# Reshaping a minibinder against a GAF domain protein

The target was a GAF domain-containing protein from a Gemmatimonadota bacterium, possibly one domain of a larger chain. Its binding site was mostly helical, a hydrophobic patch bordered by charged residues.

Target sequence: MGMTRRSDQEKFDRFTELAARVLGVPILSVFLVGPRHGVVTSSAGLPAPLVLLLAHRFSRHVAASRRPLVIHDARAHPLGANTPAVQDGLVIAYAGVPLFDAGGGTLGTLCVMDTRPRVWTREQLERLYDVAWVLGHAVDWRAPRRPASEPRQWRRPAAGHGTPHPSQG

Starting 72-residue minibinder: SFEEEYELEEALEEILNEDEAENPEEYYEYMRRRIRRQAYRTLFNPDLSDEDKREEIFLGLEMLLDAYERSQ

Structure prediction before any mutation:
């Protein structure tokens, strides 16, 4: 069988669409953390800009805590009480797991969502974790090209960006 | 160490390949472990470009999802 190489974006989009279908969830998204903010790299079920608007708070919490977040009904969850998308009924159920690189650094979050309350089964969460493990264990395969207005250097997502001192150290 | 992981991986493959995957859950676990081992091999393979590594990782993800679907 002849294989045609795909762009990174096409690979992500194929994955998110397949994963959402197989896992039986209406929305599945990959959220990657950057030096200053996160980026939704791929999303099935909703366009990436809408997912970023609706779910970035939950996904940033998962990446920062390095622990899964499982919410069957965000209207009854402390993180959801102050989230406009939840207050407007746009995101009600959420489950997210952290993405780590092989060195243990945080890449981001793999998450699933629904606009209705949903019981996330243990099996679904385990499969989500299994998928996240494989996705995150690649070597620097998502090294960004910087915009022309910034230095052309890859910066590792190492600890230290959230230092309490403004020295930027 | 890499050497210890390789030896463990080889031993696990021998055990699993003795036709232990007779039910869907055992099949899924076998495929999950195999795919995770392959991800490590991809990570440490100096002959693969970053693009080739990405291609192999996404292939592994598709295989993992297929294994789960079959386990249903």
């Amino acid at each position: 069988m002849g294989m045609t190489r795909r762009s990174d974006q096409e690979k992500f989009d194929r994955f998110t669409e397949l994963a959402a279908r197989v896992l039986g969830v209406p929305i599945l998204s990959v959220f990657l953390v950057g030096p200053r903010h996160g980026v939704v790299t791929s999303s099935a079920g909703l366009p990436a800009p809408l997912v970023l608007l609706l779910a970035h708070r939950f996904s940033r919490h998962v990446a920062a805590s390095r622990r899964p977040l499982v919410i069957h009904d965000a209207r009854a969850h402390p993180l959801g009480a102050n989230t406009p998308a939840v207050q407007d009924g746009l995101v009600i159920a959420y489950a997210g797991v952290p993405l780590f690189d092989a060195g243990g650094g945080t890449l981001g979050t793999l998450c699933v969502m629904d606009t209705r309350p949903r019981v996330w089964t243990r099996e679904q969460l385990e499969r989500l974790y299994d998928v996240a493990w494989v996705l995150g264990h690649a070597v620097d395969w998502r090294a960004p090209r910087r915009p022309a207005s910034e230095p052309r250097q890859w910066r590792r997502p190492a600890a230290g960006h959230g230092t309490p001192h403004p020295s930027q150290g | 160490s890499f050497e210890e992981e390789y030896e463990l991986e080889e031993a696990l493959e021998e055990i699993l390949n003795e036709d232990e995957a007779e039910n869907p859950e055992e099949y899924y676990e076998y495929m999950r472990r195999r795919i995770r081992r392959q991800a490590y091999r991809t990570l440490f393979n100096p002959d693969l470009s970053d693009e080739d590594k990405r291609e192999e990782i996404f292939l592994g993800l598709e295989m993992l999802l297929d294994a789960y679907e079959r386990s249903q």

The binder's third helix lay against target Phe15, Leu18, Val22, Val131 and Val134, while its second met target Arg127, Asp130 and Trp133. Each candidate carried replacements in the binder and was compared with the current lead, the best design so far. All structures and binding effects described here were computed, not measured.

## Tyrosine 68 to isoleucine

Binder Tyr68, on the third helix, rested against target Val22, Leu23 and Arg127. Its replacement was predicted to strengthen binding greatly, and the candidate became the current lead.

Ile68 kept those neighbours, but the binder shifted, bringing its Ala39 against target Trp133. A compact hydrophobic side chain may have let the helices settle better.

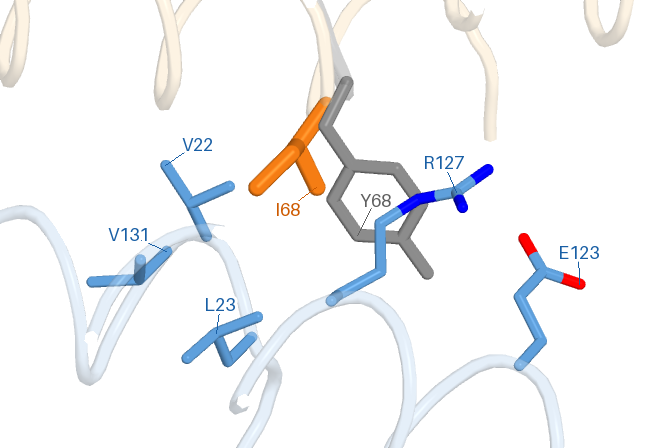
Tyrosine 68 (gray) to isoleucine (orange), with target Val22, Leu23, Glu123, Arg127 and Val131 in blue. These views use one predicted model apiece and draw its polar contacts as dashes; the discussion ignores those that don't recur across predictions.

## Alanine 39 to histidine

On the second helix, binder Ala39 touched target Trp133. The predicted effect was neutral, so alanine stayed. His39 added a hydrogen bond to target His137. The binder also moved, placing its Glu25 near target Arg127, Glu123 and Glu126, where repulsion may have offset attraction.

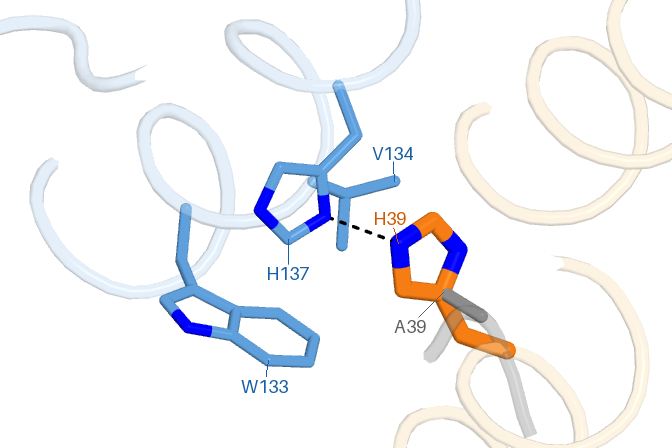
Alanine 39 to histidine near target Trp133, Val134 and His137, with the old binder overlaid on the new pose.

## Phenylalanine 58 to aspartate

Binder Phe58, on the third helix, nestled among target Lys11, Phe12 and Ala138. Aspartate was predicted to weaken binding sharply and was dropped.

Asp58 formed a salt bridge with target Arg142, but the binder shifted and its Glu62 lost one with target Arg14. A small charged group probably could not replace the ring's nonpolar packing.

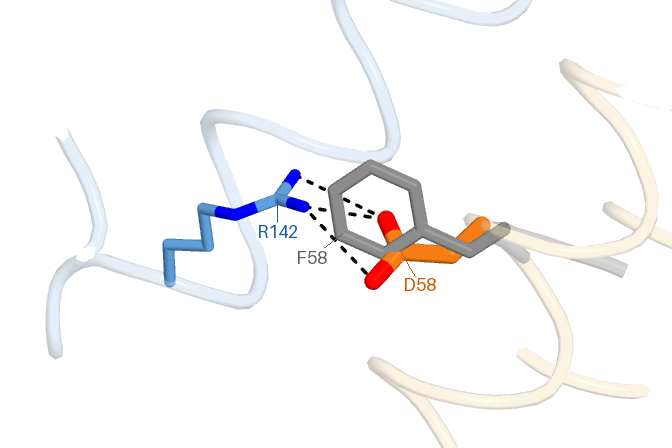
Phenylalanine 58 to aspartate near target Arg142, with the old binder overlaid on the new pose.

## Arginine 32 to histidine, phenylalanine 58 to isoleucine, leucine 61 to proline and leucine 65 to serine

Binder Arg32 paired with target Asp130. Along the helix from Phe58, binder Leu61 covered target Phe15, Val134 and Leu135, and Leu65 covered target Phe15, Leu18, Ala19 and Val22.

The predicted effect was strongly negative, and the current lead stood. No reliable bound arrangement emerged. Proline can disrupt helices and serine offers little hydrophobic surface, but no single replacement could be blamed.

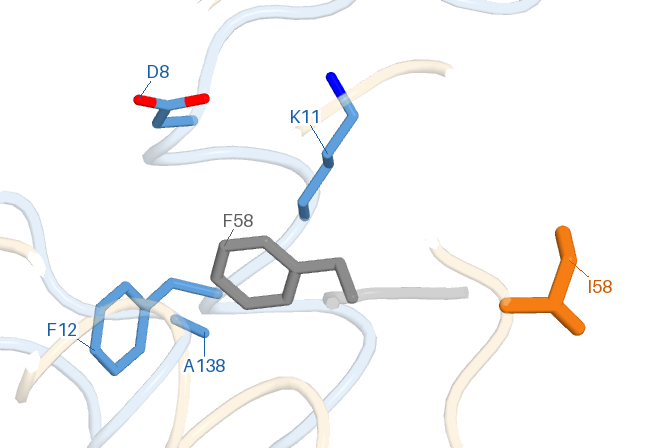
Phenylalanine 58 to isoleucine, overlaid on the earlier pose, with target Asp8, Lys11, Phe12 and Ala138.

## Arginine 41 to glutamate, phenylalanine 44 to leucine and phenylalanine 58 to tryptophan

Binder Arg41 and Phe44, on the second helix, had no lasting target partners, while Phe58 touched target Lys11, Phe12 and Ala138. This candidate was predicted to strengthen binding, and all three replacements were carried forward.

Trp58 additionally reached target Phe15 and Leu135. Binder Glu69 gained a salt bridge to target Arg21, although Leu65 lost target Val22. The larger ring plausibly filled the site better, but its contribution was not isolated.

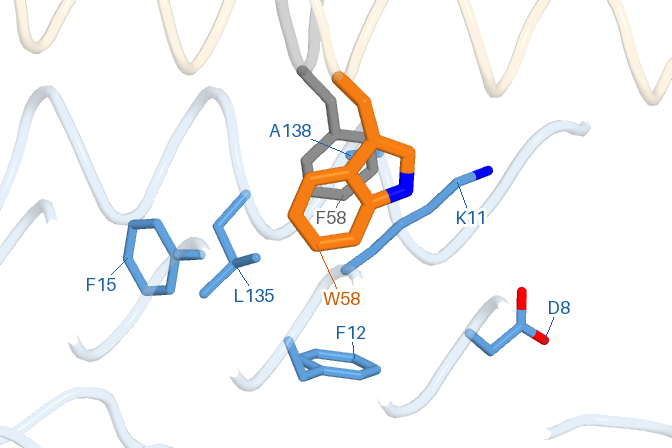
Phenylalanine 58 to tryptophan among target Asp8, Lys11, Phe12, Phe15, Leu135 and Ala138.

## Alanine 39 to lysine

Binder Ala39 still leaned on target Trp133. With lysine, the predicted effect was negative, and alanine remained. Lys39 touched target Trp133 and hydrogen-bonded to His137, as histidine had, so contacts alone did not explain the loss. Confining a flexible, charged side chain may have been costly.

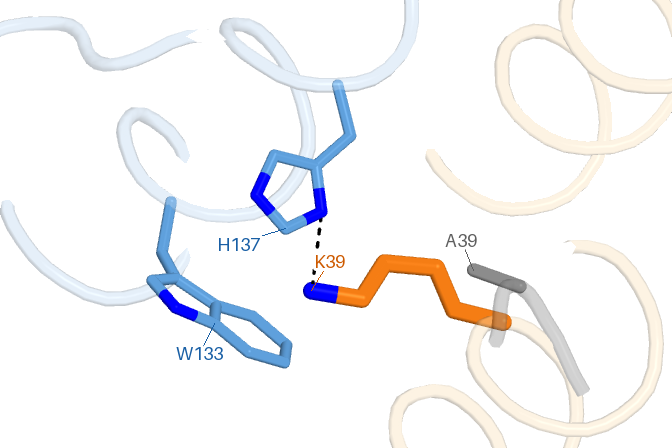
Alanine 39 to lysine beside target Trp133 and His137.

## Glutamate 29 to phenylalanine, aspartate 50 to leucine and leucine 64 to arginine

Binder Glu29 (second helix) and Asp50 (third) made no consistent target contact, whereas Leu64 lay against target Asp130 and Val131. The set was predicted to weaken binding severely and was discarded. The binder could not be placed with confidence. Burying a charge at position 64 was one possible cause.

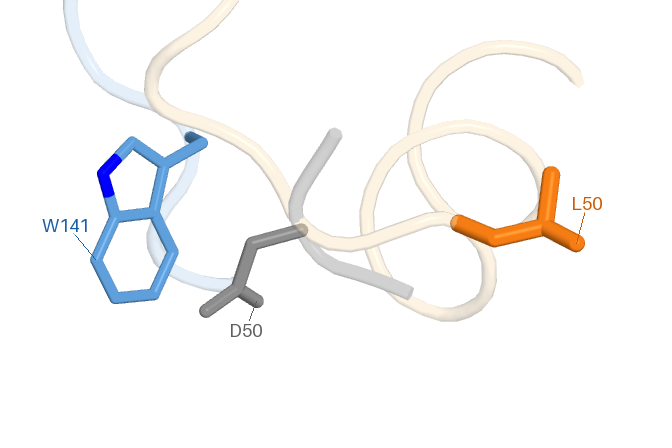
Aspartate 50 to leucine, overlaid on the earlier pose, with target Trp141.

## Tyrosine 28 to leucine

From the second helix, binder Tyr28 lay along target Arg127 and hydrogen-bonded to Asp130. A large negative effect was predicted, so tyrosine stayed.

Leu28 still touched target Arg127 but had no hydroxyl to offer Asp130, and binder Leu43 lost contact with target His137. The missing hydrogen bond probably mattered, perhaps along with the ring itself.

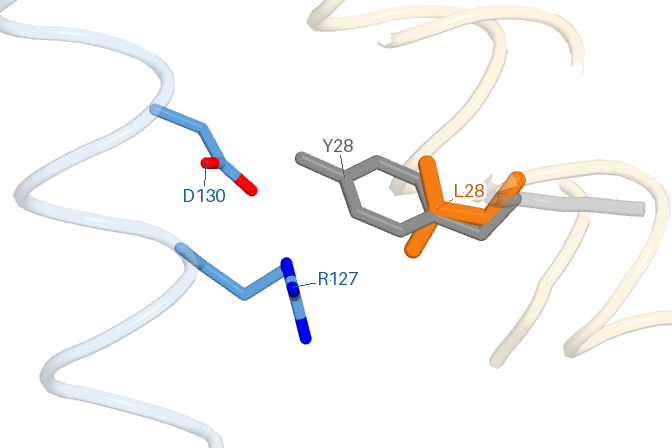
Tyrosine 28 to leucine beside target Arg127 and Asp130.

## Arginine 36 to asparagine, aspartate 50 to histidine, isoleucine 68 to valine and serine 71 to phenylalanine

Binder Arg36 touched target Trp133, and Asp50 had no regular partner. Ile68 met target Val22, Leu23 and Arg127, the last also hydrogen-bonded by binder Ser71. These replacements were predicted to weaken binding greatly, and none was kept.

His50 reached target Trp141, but Val68 lost target Leu23, Phe71 lacked the hydrogen bond, and binder Arg32 lost its salt bridge. Together, the losses probably outweighed the new packing.

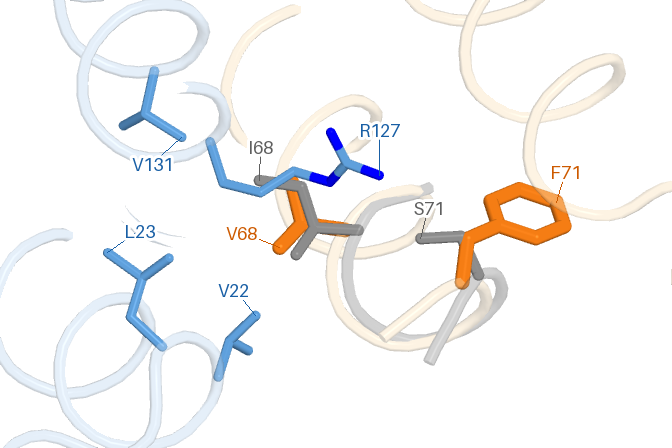
Isoleucine 68 to valine and serine 71 to phenylalanine, with target Val22, Leu23, Arg127 and Val131.

## Tyrosine 28 to leucine, arginine 33 to alanine, alanine 39 to glycine and isoleucine 57 to alanine

Binder Tyr28 engaged target Arg127 and Asp130, Ala39 met target Trp133, and Ile57 met target His137 and Ala138. Arg33 had no stable partner. The predicted effect was heavily negative, leaving the current lead in place.

Leu28 only grazed the target and Gly39 lost contact, while Ala57 kept its neighbours. Leu28 alone had already been very costly, so the others' share remained unclear.

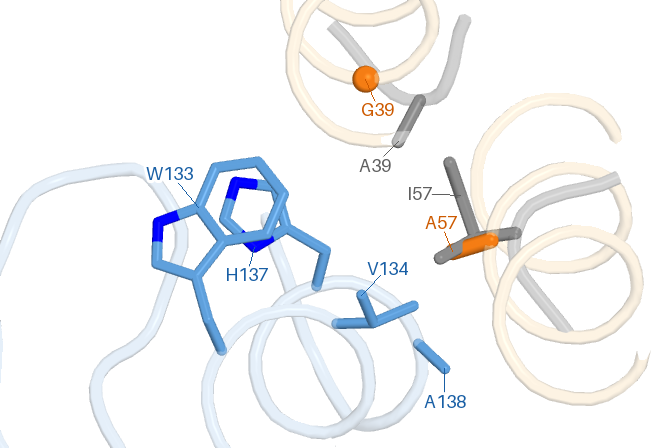
Isoleucine 57 to alanine and alanine 39 to glycine, with target Trp133, Val134, His137 and Ala138.

## Arginine 33 to lysine, tyrosine 40 to glutamate and leucine 43 to methionine

Of these second-helix binder residues, only Leu43 consistently touched the target, at His137. Predicted binding was essentially unchanged, and the candidate was set aside. Glu40 met target Trp133 while Met43 merely brushed target Ala102 and His137, possibly an even trade.

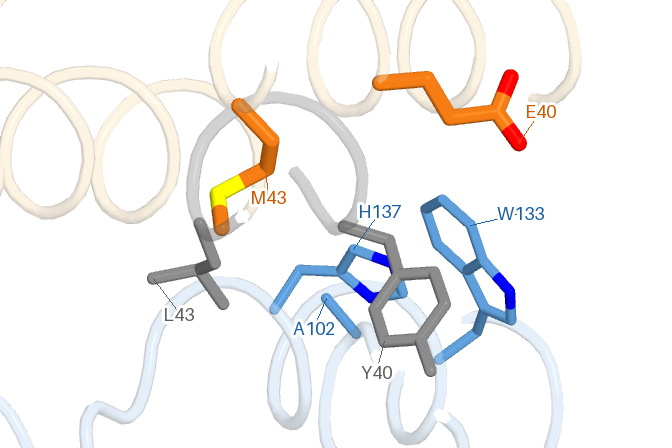
Leucine 43 to methionine and tyrosine 40 to glutamate near target Ala102, Trp133 and His137, with the old binder overlaid on the new pose.

## Alanine 39 to valine

Binder Ala39 offered a lone methyl group to target Trp133. Valine had a negligible predicted effect and was not adopted here. It also reached target His137, suggesting again that this extra contact was worth little.

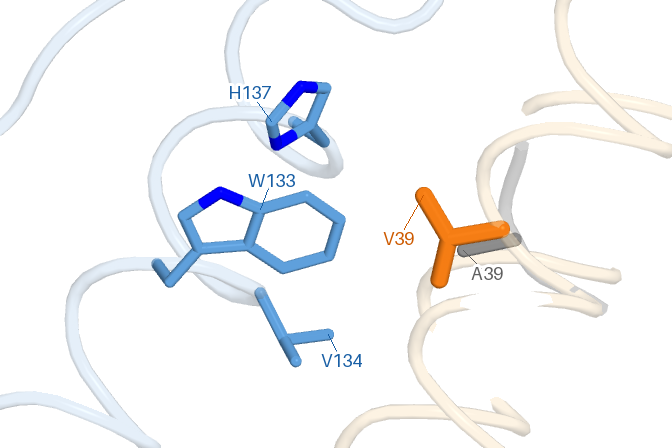
Alanine 39 to valine beside target Trp133, Val134 and His137.

## Glutamate 25 to arginine

Binder Glu25, on the second helix, had no persistent target contact. Reversing its charge was predicted to leave binding about the same, and glutamate remained. Arg25 found no partner either, probably lying too far out.

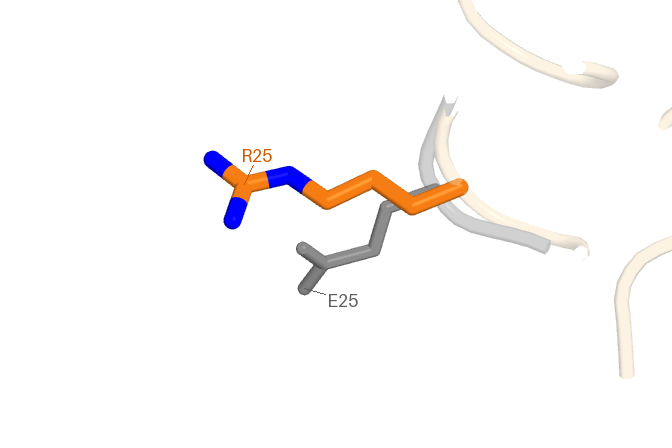
Glutamate 25 to arginine, with no target residue close enough to draw.

## Glutamate 5 to asparagine, alanine 39 to valine, glycine 60 to leucine and glutamate 62 to aspartate

Binder Glu5, on the first helix, had no regular target contact, and Ala39 touched target Trp133. On the third helix, Gly60 grazed target Val134 and Glu62 paired with target Arg14. The predicted effect was positive, making this candidate the current lead.

Val39 added target His137, Leu60 still only grazed Val134, Asp62 kept the salt bridge, and Asn5 remained uninvolved. Since valine alone had been neutral, the contacts did not explain the gain. Replacing glycine may have steadied the third helix.

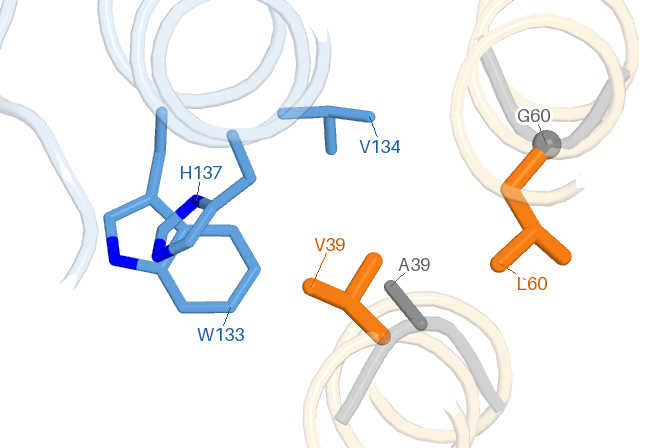
Alanine 39 to valine and glycine 60 to leucine, with target Trp133, Val134 and His137.

## Leucine 65 to valine

Binder Leu65 sat against target Phe15, Leu18 and Ala19. Little change in binding was predicted, so leucine stayed. As the binder shifted, Val65 exchanged target Ala19 for Val22, Trp58 lost target Phe15, and Glu69 lost its salt bridge. Hydrophobic repacking may have compensated.

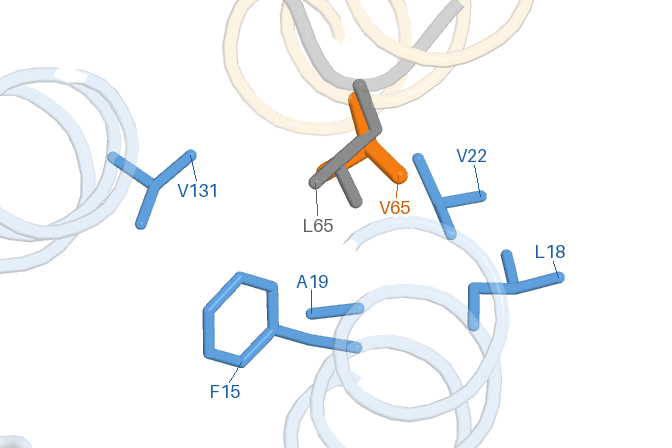
Leucine 65 to valine among target Phe15, Leu18, Ala19, Val22 and Val131.

## The resulting design

The best design carried Asn5, Val39, Glu41, Leu44, Trp58, Leu60, Asp62 and Ile68, and was predicted to bind far more strongly than the starting one, with a confidently modelled interface.

Final sequence: SFEENYELEEALEEILNEDEAENPEEYYEYMRRRIRRQVYETLLNPDLSDEDKREEIWLLLDMLLDAIERSQ

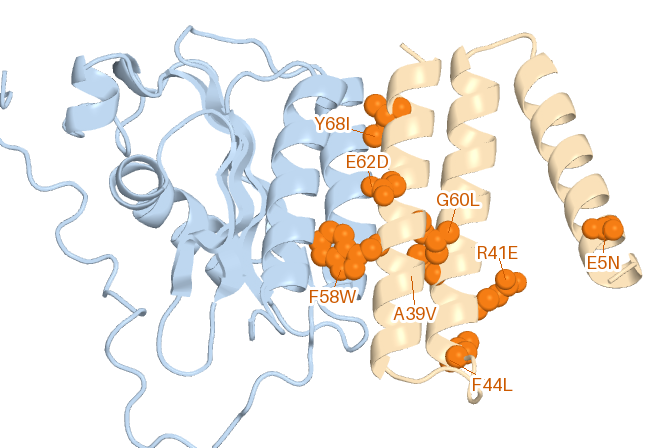
The final complex, with the target pale blue, the binder pale orange and side chains that differed from the start as orange spheres.

## What this target wants from a binder

The predictions favored a hydrophobic face on the binder's third helix: a large aromatic at 58 against target Phe12 and Phe15, aliphatic side chains at 57, 61, 64 and 65, and isoleucine at 68 against target Val22 and Leu23. Support for positions 57, 61 and 64 came only from contacts and combined replacements.

On the second helix, they favored Tyr28, hydrogen-bonded to target Asp130. The best model also paired binder Arg32 with that aspartate, Ser71 with target Arg127, and acidic residues at 55, 62 and 69 with target Lys11, Arg14 and Arg21. Position 39 tolerated alanine, valine or histidine.

The predictions disfavored aspartate at 58, leucine at 28, lysine at 39, and combinations putting proline, serine or arginine into the hydrophobic face. Extra contacts at the rim did not reliably improve predicted binding.